Side-chain swaps in a minibinder for guanylate kinase

The target is guanylate kinase from Bacillales.

Target sequence: MYELNEKELIFVFTGPNGAGRRTVAQMSGSTLGIKQVISYTTRPPRSSEVDGQDYHFISAEQFSDAEANKAFIEVIEFSGNRYGIKEQDVADMIQKFGAVYLVLNRHGAEQLKSTYGNRVVRIFIYADRETVQQREEARGDSPELIERYMSHYEEEMAYKDACEHVFENIDLAHTVFDLTKTLDDTYLRRNLLDLD

Starting binder sequence: NEEEEAEEAVEEFKNNPEVKELLKELEEAKSVEEVDEVAEKLRNKAIDMYHEDEEEDERSKKKFVALKKMLRRLVYRVLDRVEQ

Computed backbone of the complex, before any changes:
């Protein structure tokens, strides 16, 4: 297992689905110059998607083989397709870039924290239950999918107290400003000056 | 293209008369408190600009990120100066 040195950091964005954690993570990561560790999926790419950028698109057989070899930190199933993040990819990217981010559910976030300890910074993004449901409806999720997400809302919210930083995502622009300032002030400011 | 549009948005932001005054105040700041006050005003202008974009789509998000990146570099450069 790769052991992180004192300057290497792994940022994990987590929180209830529908709170906007992926968008916040993508805008914040782009602002900070931090790369995302990309998931593997059995879903075929959409016409606008690029293999190796949006996902690693692999066959169901390739996914099952990797899972049998215990390659994945997190595995989820969604609408008949599977998604996973490989531990070796995390190790490879942190060695190359020094800092990376991931978007994970609470199980993946906790597994990564257990694996890498205090070099993992968990960032919890949330909105209240009503707001999350409204956002899921507005993006066109089916009622069945919304019910599944909402059935886990309280469980996801219970993870808030375990996370190093917590942000309520009421307004996307405010959240990105507040979050990137916190990460800079706490972790990255010295690196910003050195890497420019 | 999108990168050129983001750069144009940054230049449009910088050429806004209120932003020009705030950027001058930032460069003249003598304390962390003065930097924080000006940075908060610049933050609010950038957020207002984002919200004025009627589409608030991926292009708008990229323009906002470009503004934030520029402000990030300026604010922390001045903070380092005043904290010495």
């Amino acid at each position: 297992m790769y052991e992180l040195n004192e300057k290497e950091l792994i940022f994990v964005f987590t929180g209830p689905n529908g709170a906007g954690r992926r968008t916040v993570a993508q805008m914040s990561g782009s602002t900070l110059g931090i790369k995302q560790v990309i998931s593997y999926t059995t879903r075929p790419p959409r016409s606008s998607e690029v293999d190796g950028q949006d996902y690693h698109f692999i066959s169901a057989e390739q996914f099952s083989d990797a899972e049998a070899n215990k390659a994945f930190i997190e595995v989820i199933e969604f609408s008949g397709n599977r998604y996973g993040i490989k531990e070796q990819d995390v190790a490879d990217m942190i060695q190359k870039f020094g800092a990376v981010y991931l978007v994970l559910n609470r199980h993946g976030a906790e597994q990564l924290k257990s694996t890498y300890g205090n070099r993992v910074v968990r960032i919890f993004i949330y909105a209240d239950r009503e707001t999350v449901q409204q956002r899921e409806e507005a993006r066109g999720d089916s009622p069945e999918l919304i019910e599944r997400y909402m059935s886990h809302y309280e469980e996801e919210m219970a993870y808030k107290d375990a996370c190093e930083h917590v942000f309520e995502n009421i307004d996307l622009a405010h959240t990105v400003f507040d979050l990137t300032k916190t990460l800079d002030d706490t972790y990255l400011r010295r690196n910003l000056l050195d890497l420019d | 293209n999108e990168e050129e549009e983001a750069e144009e948005a940054v230049e449009e932001f910088k050429n806004n008369p209120e932003v020009k005054e705030l950027l001058k105040e930032l460069e003249e700041a003598k304390s962390v408190e003065e930097v924080d006050e000006v940075a908060e005003k610049l933050r609010n202008k950038a957020i207002d600009m984002y919200h004025e974009d009627e589409e608030e789509d991926e292009r708008s998000k990229k323009k906002f990120v470009a503004l934030k990146k520029m402000l990030r570099r300026l604010v922390y450069r001045v903070l380092d100066r005043v904290e010495q």

All structures and effects here come from computer prediction rather than measurement, and real binding may differ.

The starting design serves as the parent. In its fourth helix, Lys61 rests against the target's Thr23 and Met27, and Glu83 forms a salt bridge with the target's Arg189. What happens on changing lysine 61 to histidine and glutamate 83 to phenylalanine?

Result: Predicted affinity falls sharply, and the mutant cannot be placed reliably on the target. Histidine has less reach than lysine and phenylalanine cannot form a salt bridge, so either swap could be responsible.

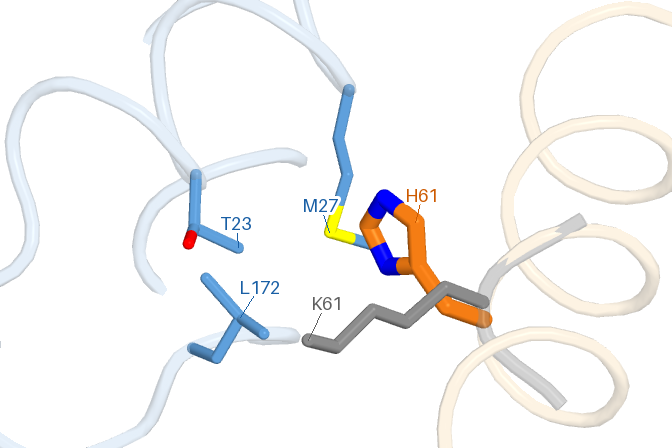
Lysine 61 to histidine, overlaid on the parent's pose near Thr23, Met27 and Leu172, with the old side chain gray, the new one orange and target residues blue. Only one of the repeated predictions is pictured each time, with dashes for its possible hydrogen bonds; a bond that most other predictions lack is treated as absent in the text.

Asp80, in the binder's fourth helix, also pairs with the target's Arg189 and touches Leu193. What does aspartate 80 to valine do?

Result: The predicted effect is strongly negative, with no dependable binding arrangement. Valine removes the charge facing Arg189 and is less suited to a helix, both plausible costs.

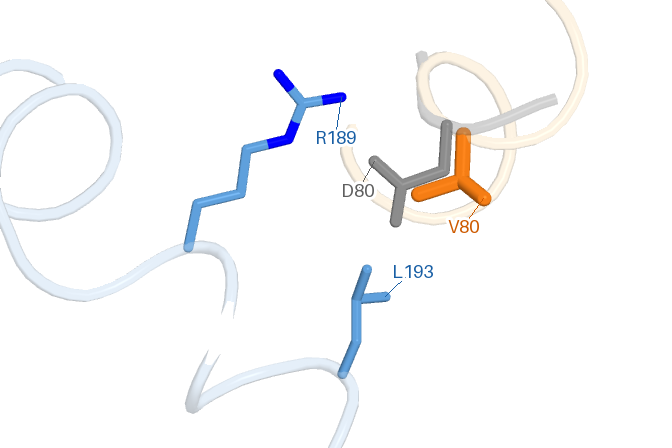
Aspartate 80 to valine, overlaid on the parent's pose beside target Arg189 and Leu193.

In the same helix, Arg72 forms a salt bridge with the target's Asp184, hydrogen-bonds to the Thr31 backbone and touches Leu32 and Leu192. Binder Tyr76 lies against Asp184, Arg189 and Leu192 and hydrogen-bonds to Asp185. How does a mutant with arginine 72 to glutamine and tyrosine 76 to alanine fare?

Result: Predicted affinity falls steeply, and the complex becomes uncertain. Losing a charge and a large ring together probably strips away too much, though their shares cannot be separated.

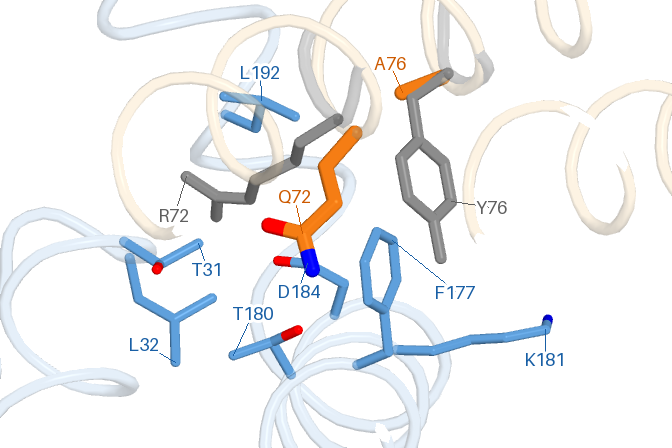
Arginine 72 to glutamine and tyrosine 76 to alanine, overlaid on the parent's pose near target Thr31, Leu32, Asp184 and Leu192.

What about tyrosine 76 to histidine alone, replacing the binder ring that meets the target's Asp184, Asp185, Arg189 and Leu192?

Result: Predicted affinity rises, and this mutant becomes the parent. His76 still touches Asp184 and Arg189 but gives up Asp185 and Leu192. The binder also loses Arg72's hydrogen bond to Thr31 and Asp80's contact with Leu193. These losses do not explain the gain; perhaps a smaller ring fits more easily.

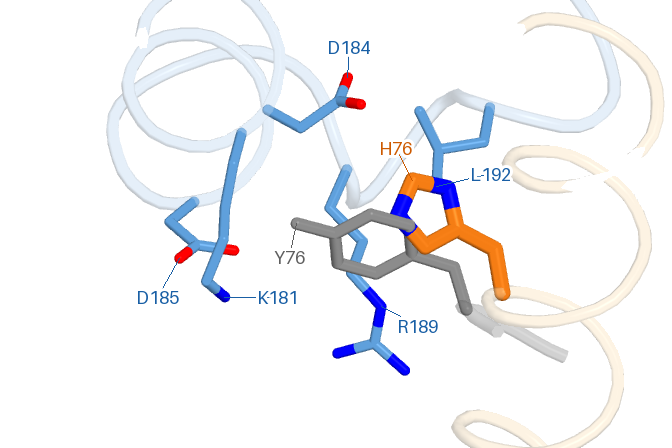
Tyrosine 76 to histidine among target Asp184, Asp185, Arg189 and Leu192.

Ile47, in the binder's third helix, sits against Ala173, His174 and Phe177 on a target helix. What follows from isoleucine 47 to phenylalanine?

Result: A large negative effect is predicted, and the mutant's position is unreliable. Phenylalanine is hydrophobic too, but its broad, rigid ring may not fit this space.

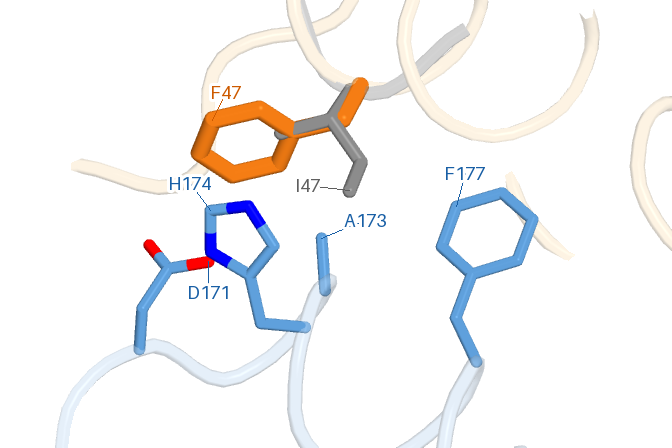
Isoleucine 47 to phenylalanine beside target Ala173, His174 and Phe177.

Asn44, in the binder's third helix, makes no consistent target contact, while Lys69 in the fourth leans on the target's Thr31. What comes of asparagine 44 to glutamate with lysine 69 to isoleucine?

Result: Predicted affinity falls a long way, leaving no trustworthy complex. Isoleucine may suit this site less than a long, flexible chain, but the added negative charge at 44 could also matter.

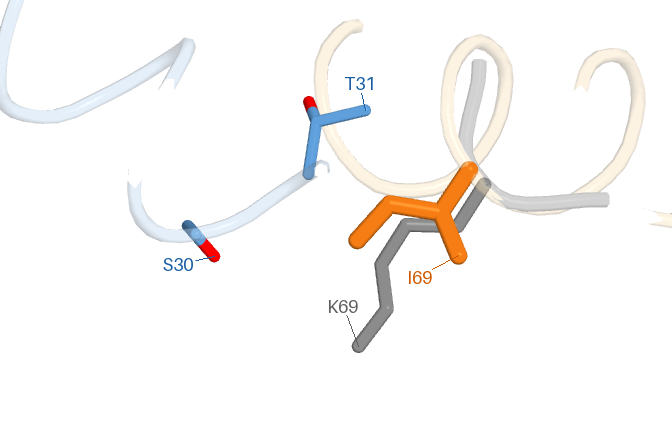
Lysine 69 to isoleucine, overlaid on the parent's pose near target Ser30 and Thr31.

In the binder's fourth helix, Phe64 nestles among the target's Met27, Ala173, Val176 and Phe177, and His76 meets Asp184 and Arg189. What is the effect of phenylalanine 64 to methionine plus histidine 76 to tryptophan?

Result: The predicted effect is heavily negative, and no convincing placement emerges. Methionine may fill the hydrophobic patch less well, tryptophan may crowd its neighbors, or both.

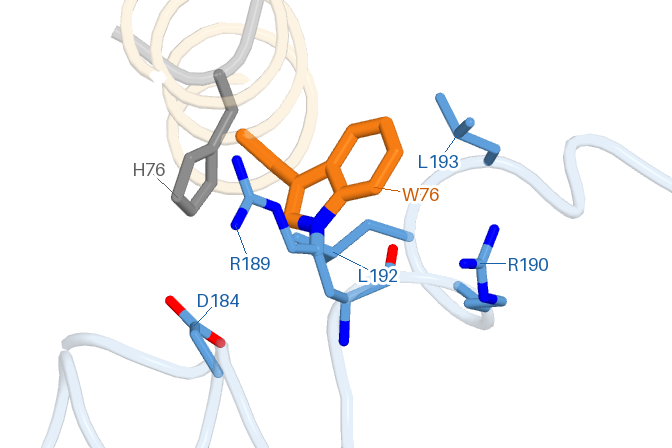
Histidine 76 to tryptophan near target Asp184, Arg189 and Leu192.

Val65, next along that helix, touches the target's Met27 and Ser30. How does valine 65 to threonine turn out?

Result: Predicted affinity falls markedly. Thr65 keeps Ser30 but loses Met27, and new contacts from binder Lys61 to Leu172 and Lys68 to Val176 do not compensate. Threonine resembles valine in shape, so its polar hydroxyl is probably a poor partner for methionine.

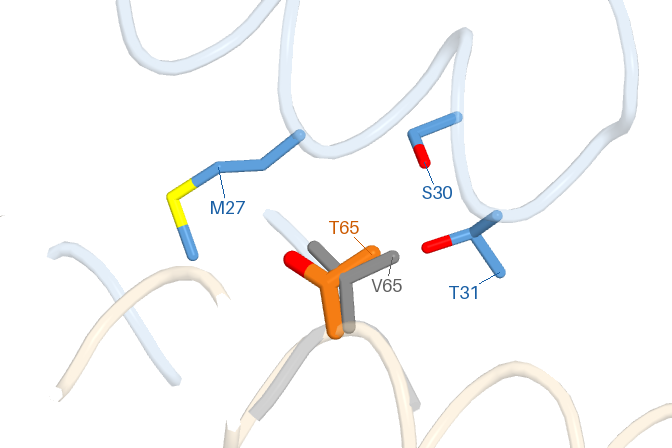
Valine 65 to threonine beside target Met27, Ser30 and Thr31.

Arg43, in the binder's third helix, lies on the target's Phe177 and forms a salt bridge with Asp178. What does arginine 43 to lysine bring?

Result: Predicted affinity holds about level, and the parent stays. Lysine preserves both interactions, suggesting that either long, positive side chain can serve here.

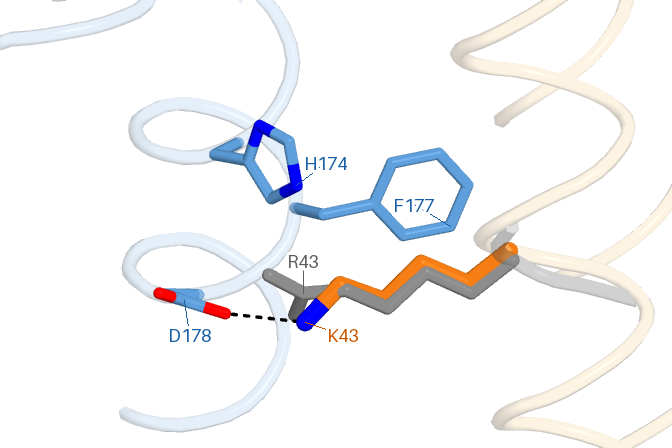
Arginine 43 to lysine near target Phe177 and Asp178.

Back at the binder's contact with target Met27 and Ser30, what happens with valine 65 to tryptophan?

Result: The predicted effect is severely negative, and the model cannot settle on a placement. Tryptophan is probably too bulky. Together with the threonine mutant, this suggests the site needs something both small and nonpolar.

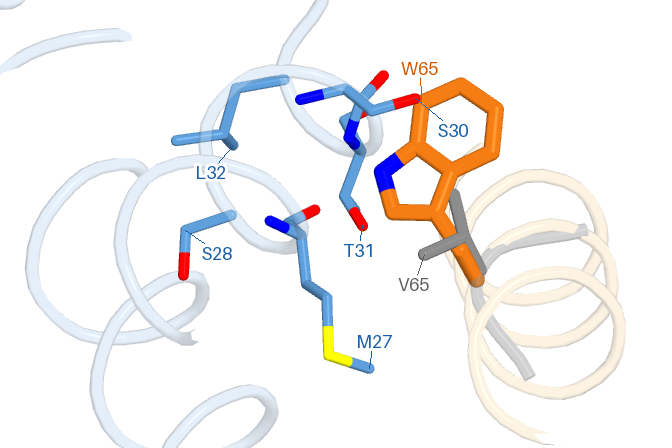
Valine 65 to tryptophan, overlaid on the parent's pose near target Met27, Ser30 and Thr31.

Binder Ile47 faces the target's Ala173, His174 and Phe177. How does isoleucine 47 to leucine compare?

Result: Predicted affinity falls, though less than with phenylalanine. Leucine touches the same residues, while binder His51 adds packing against Asp171 and Lys61 reaches Leu172. The contacts do not account for the drop, but isoleucine's branching may match this surface better.

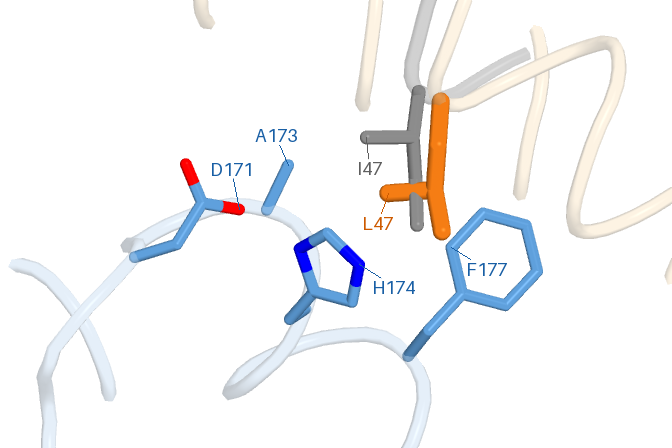
Isoleucine 47 to leucine beside target Ala173, His174 and Phe177.

Binder Lys69 rests on the target's Thr31. What does lysine 69 to arginine change?

Result: The predicted effect is roughly neutral, so the swap is not kept. Arg69 retains Thr31 and adds a hydrogen bond to the Ser30 backbone, which may merely replace a bond to water.

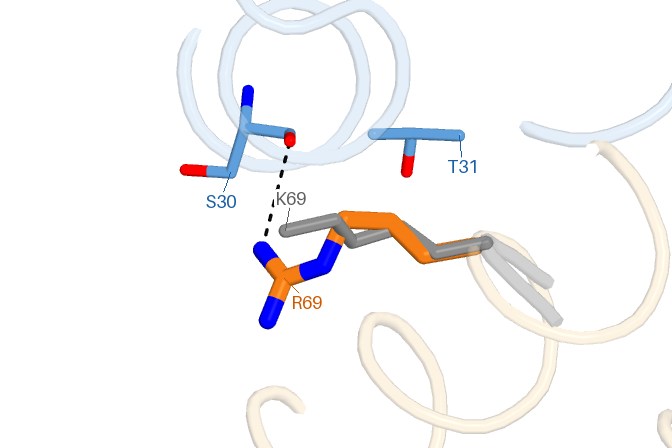
Lysine 69 to arginine near target Ser30 and Thr31.

In the binder's fourth helix, Lys68 touches the target's Thr31 and Phe177 and hydrogen-bonds to Thr180, while His76 lies against Asp184 and Arg189. What follows from lysine 68 to alanine with histidine 76 to leucine?

Result: The predicted effect is positive, and both swaps pass into the new parent. Ala68 keeps Thr31 and Phe177 without the hydrogen bond, and Leu76 touches only Arg189. Binder Lys69 gains Ser30 and Arg72 packs against Thr31, while Arg43 loses its salt bridge to Asp178. Alanine may avoid burying a charge, and leucine may suit the hydrocarbon stretch of Arg189, but neither swap can be credited alone.

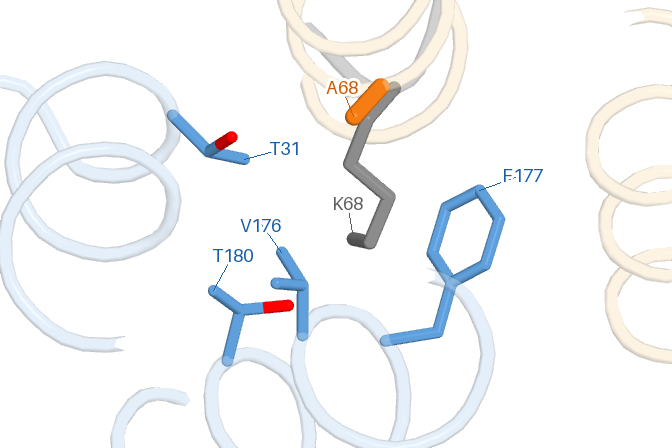
Lysine 68 to alanine among target Thr31, Val176, Phe177 and Thr180.

Asp36, in the binder's third helix, only grazes the target's Lys181. Binder Arg72 lies against Thr31, Leu32 and Asp184, forming a salt bridge with the last. What comes of aspartate 36 to serine and arginine 72 to alanine?

Result: Predicted affinity falls drastically, and the arrangement of the complex is in doubt. Losing Arg72's charge and reach is the likelier cause, although that swap is never tested alone.

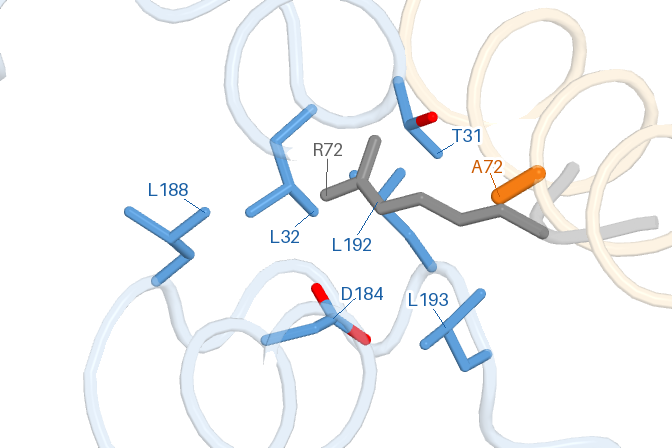
Arginine 72 to alanine near target Thr31, Leu32 and Asp184.

Val32, in the binder's third helix, just brushes Arg190 in a target loop. What does valine 32 to alanine do?

Result: Predicted affinity is essentially unchanged, and the parent stands. Ala32 has no lasting target contact, so the original one probably contributes little.

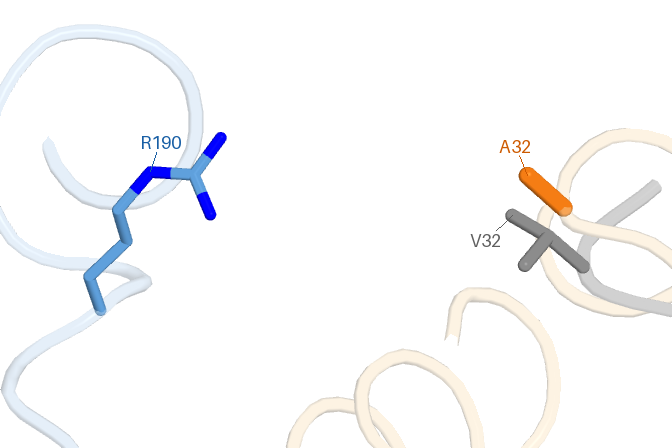
Valine 32 to alanine near target Arg190.

The best design overall carries lysine 68 to alanine and, by way of histidine, tyrosine 76 to leucine. Its predicted affinity is far above the starting design's, and its interface is modelled with confidence.

Final binder sequence: NEEEEAEEAVEEFKNNPEVKELLKELEEAKSVEEVDEVAEKLRNKAIDMYHEDEEEDERSKKKFVALAKMLRRLVLRVLDRVEQ

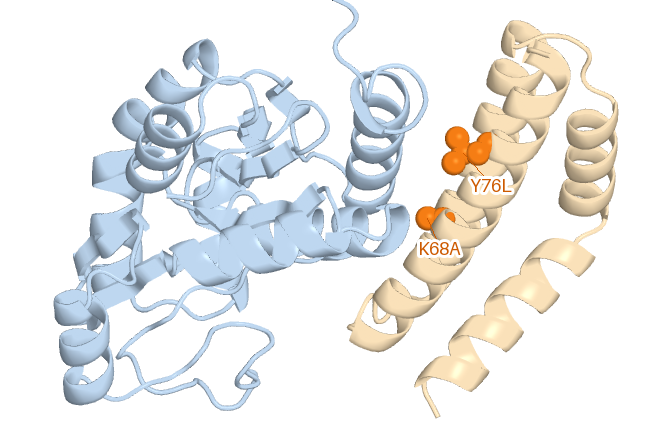
The final complex, with the target pale blue, the binder pale orange and side chains that differ from the start as orange spheres.

For this target, the predictions favor a closely fitted hydrophobic center. Binder Ile47 and Phe64 cover the target's Ala173 and Phe177, and the small, nonpolar Val65 meets Met27. Extra bulk at 47 or 65 is best avoided, as are leucine at 47 and a polar group at 65. Binder position 76 does better with histidine than tyrosine, and better again with leucine when Ala68 accompanies it.

Around that center, the predictions favor keeping binder Arg72 opposite the target's Asp184 and the acidic Asp80 and Glu83 near Arg189, although only Asp80 is tested alone and its salt bridge is not seen in the final model. Binder positions 43 and 69 accept lysine or arginine, and 32 tolerates alanine. Fit appears to matter more than added polar contacts, since both improvements give up hydrogen bonds.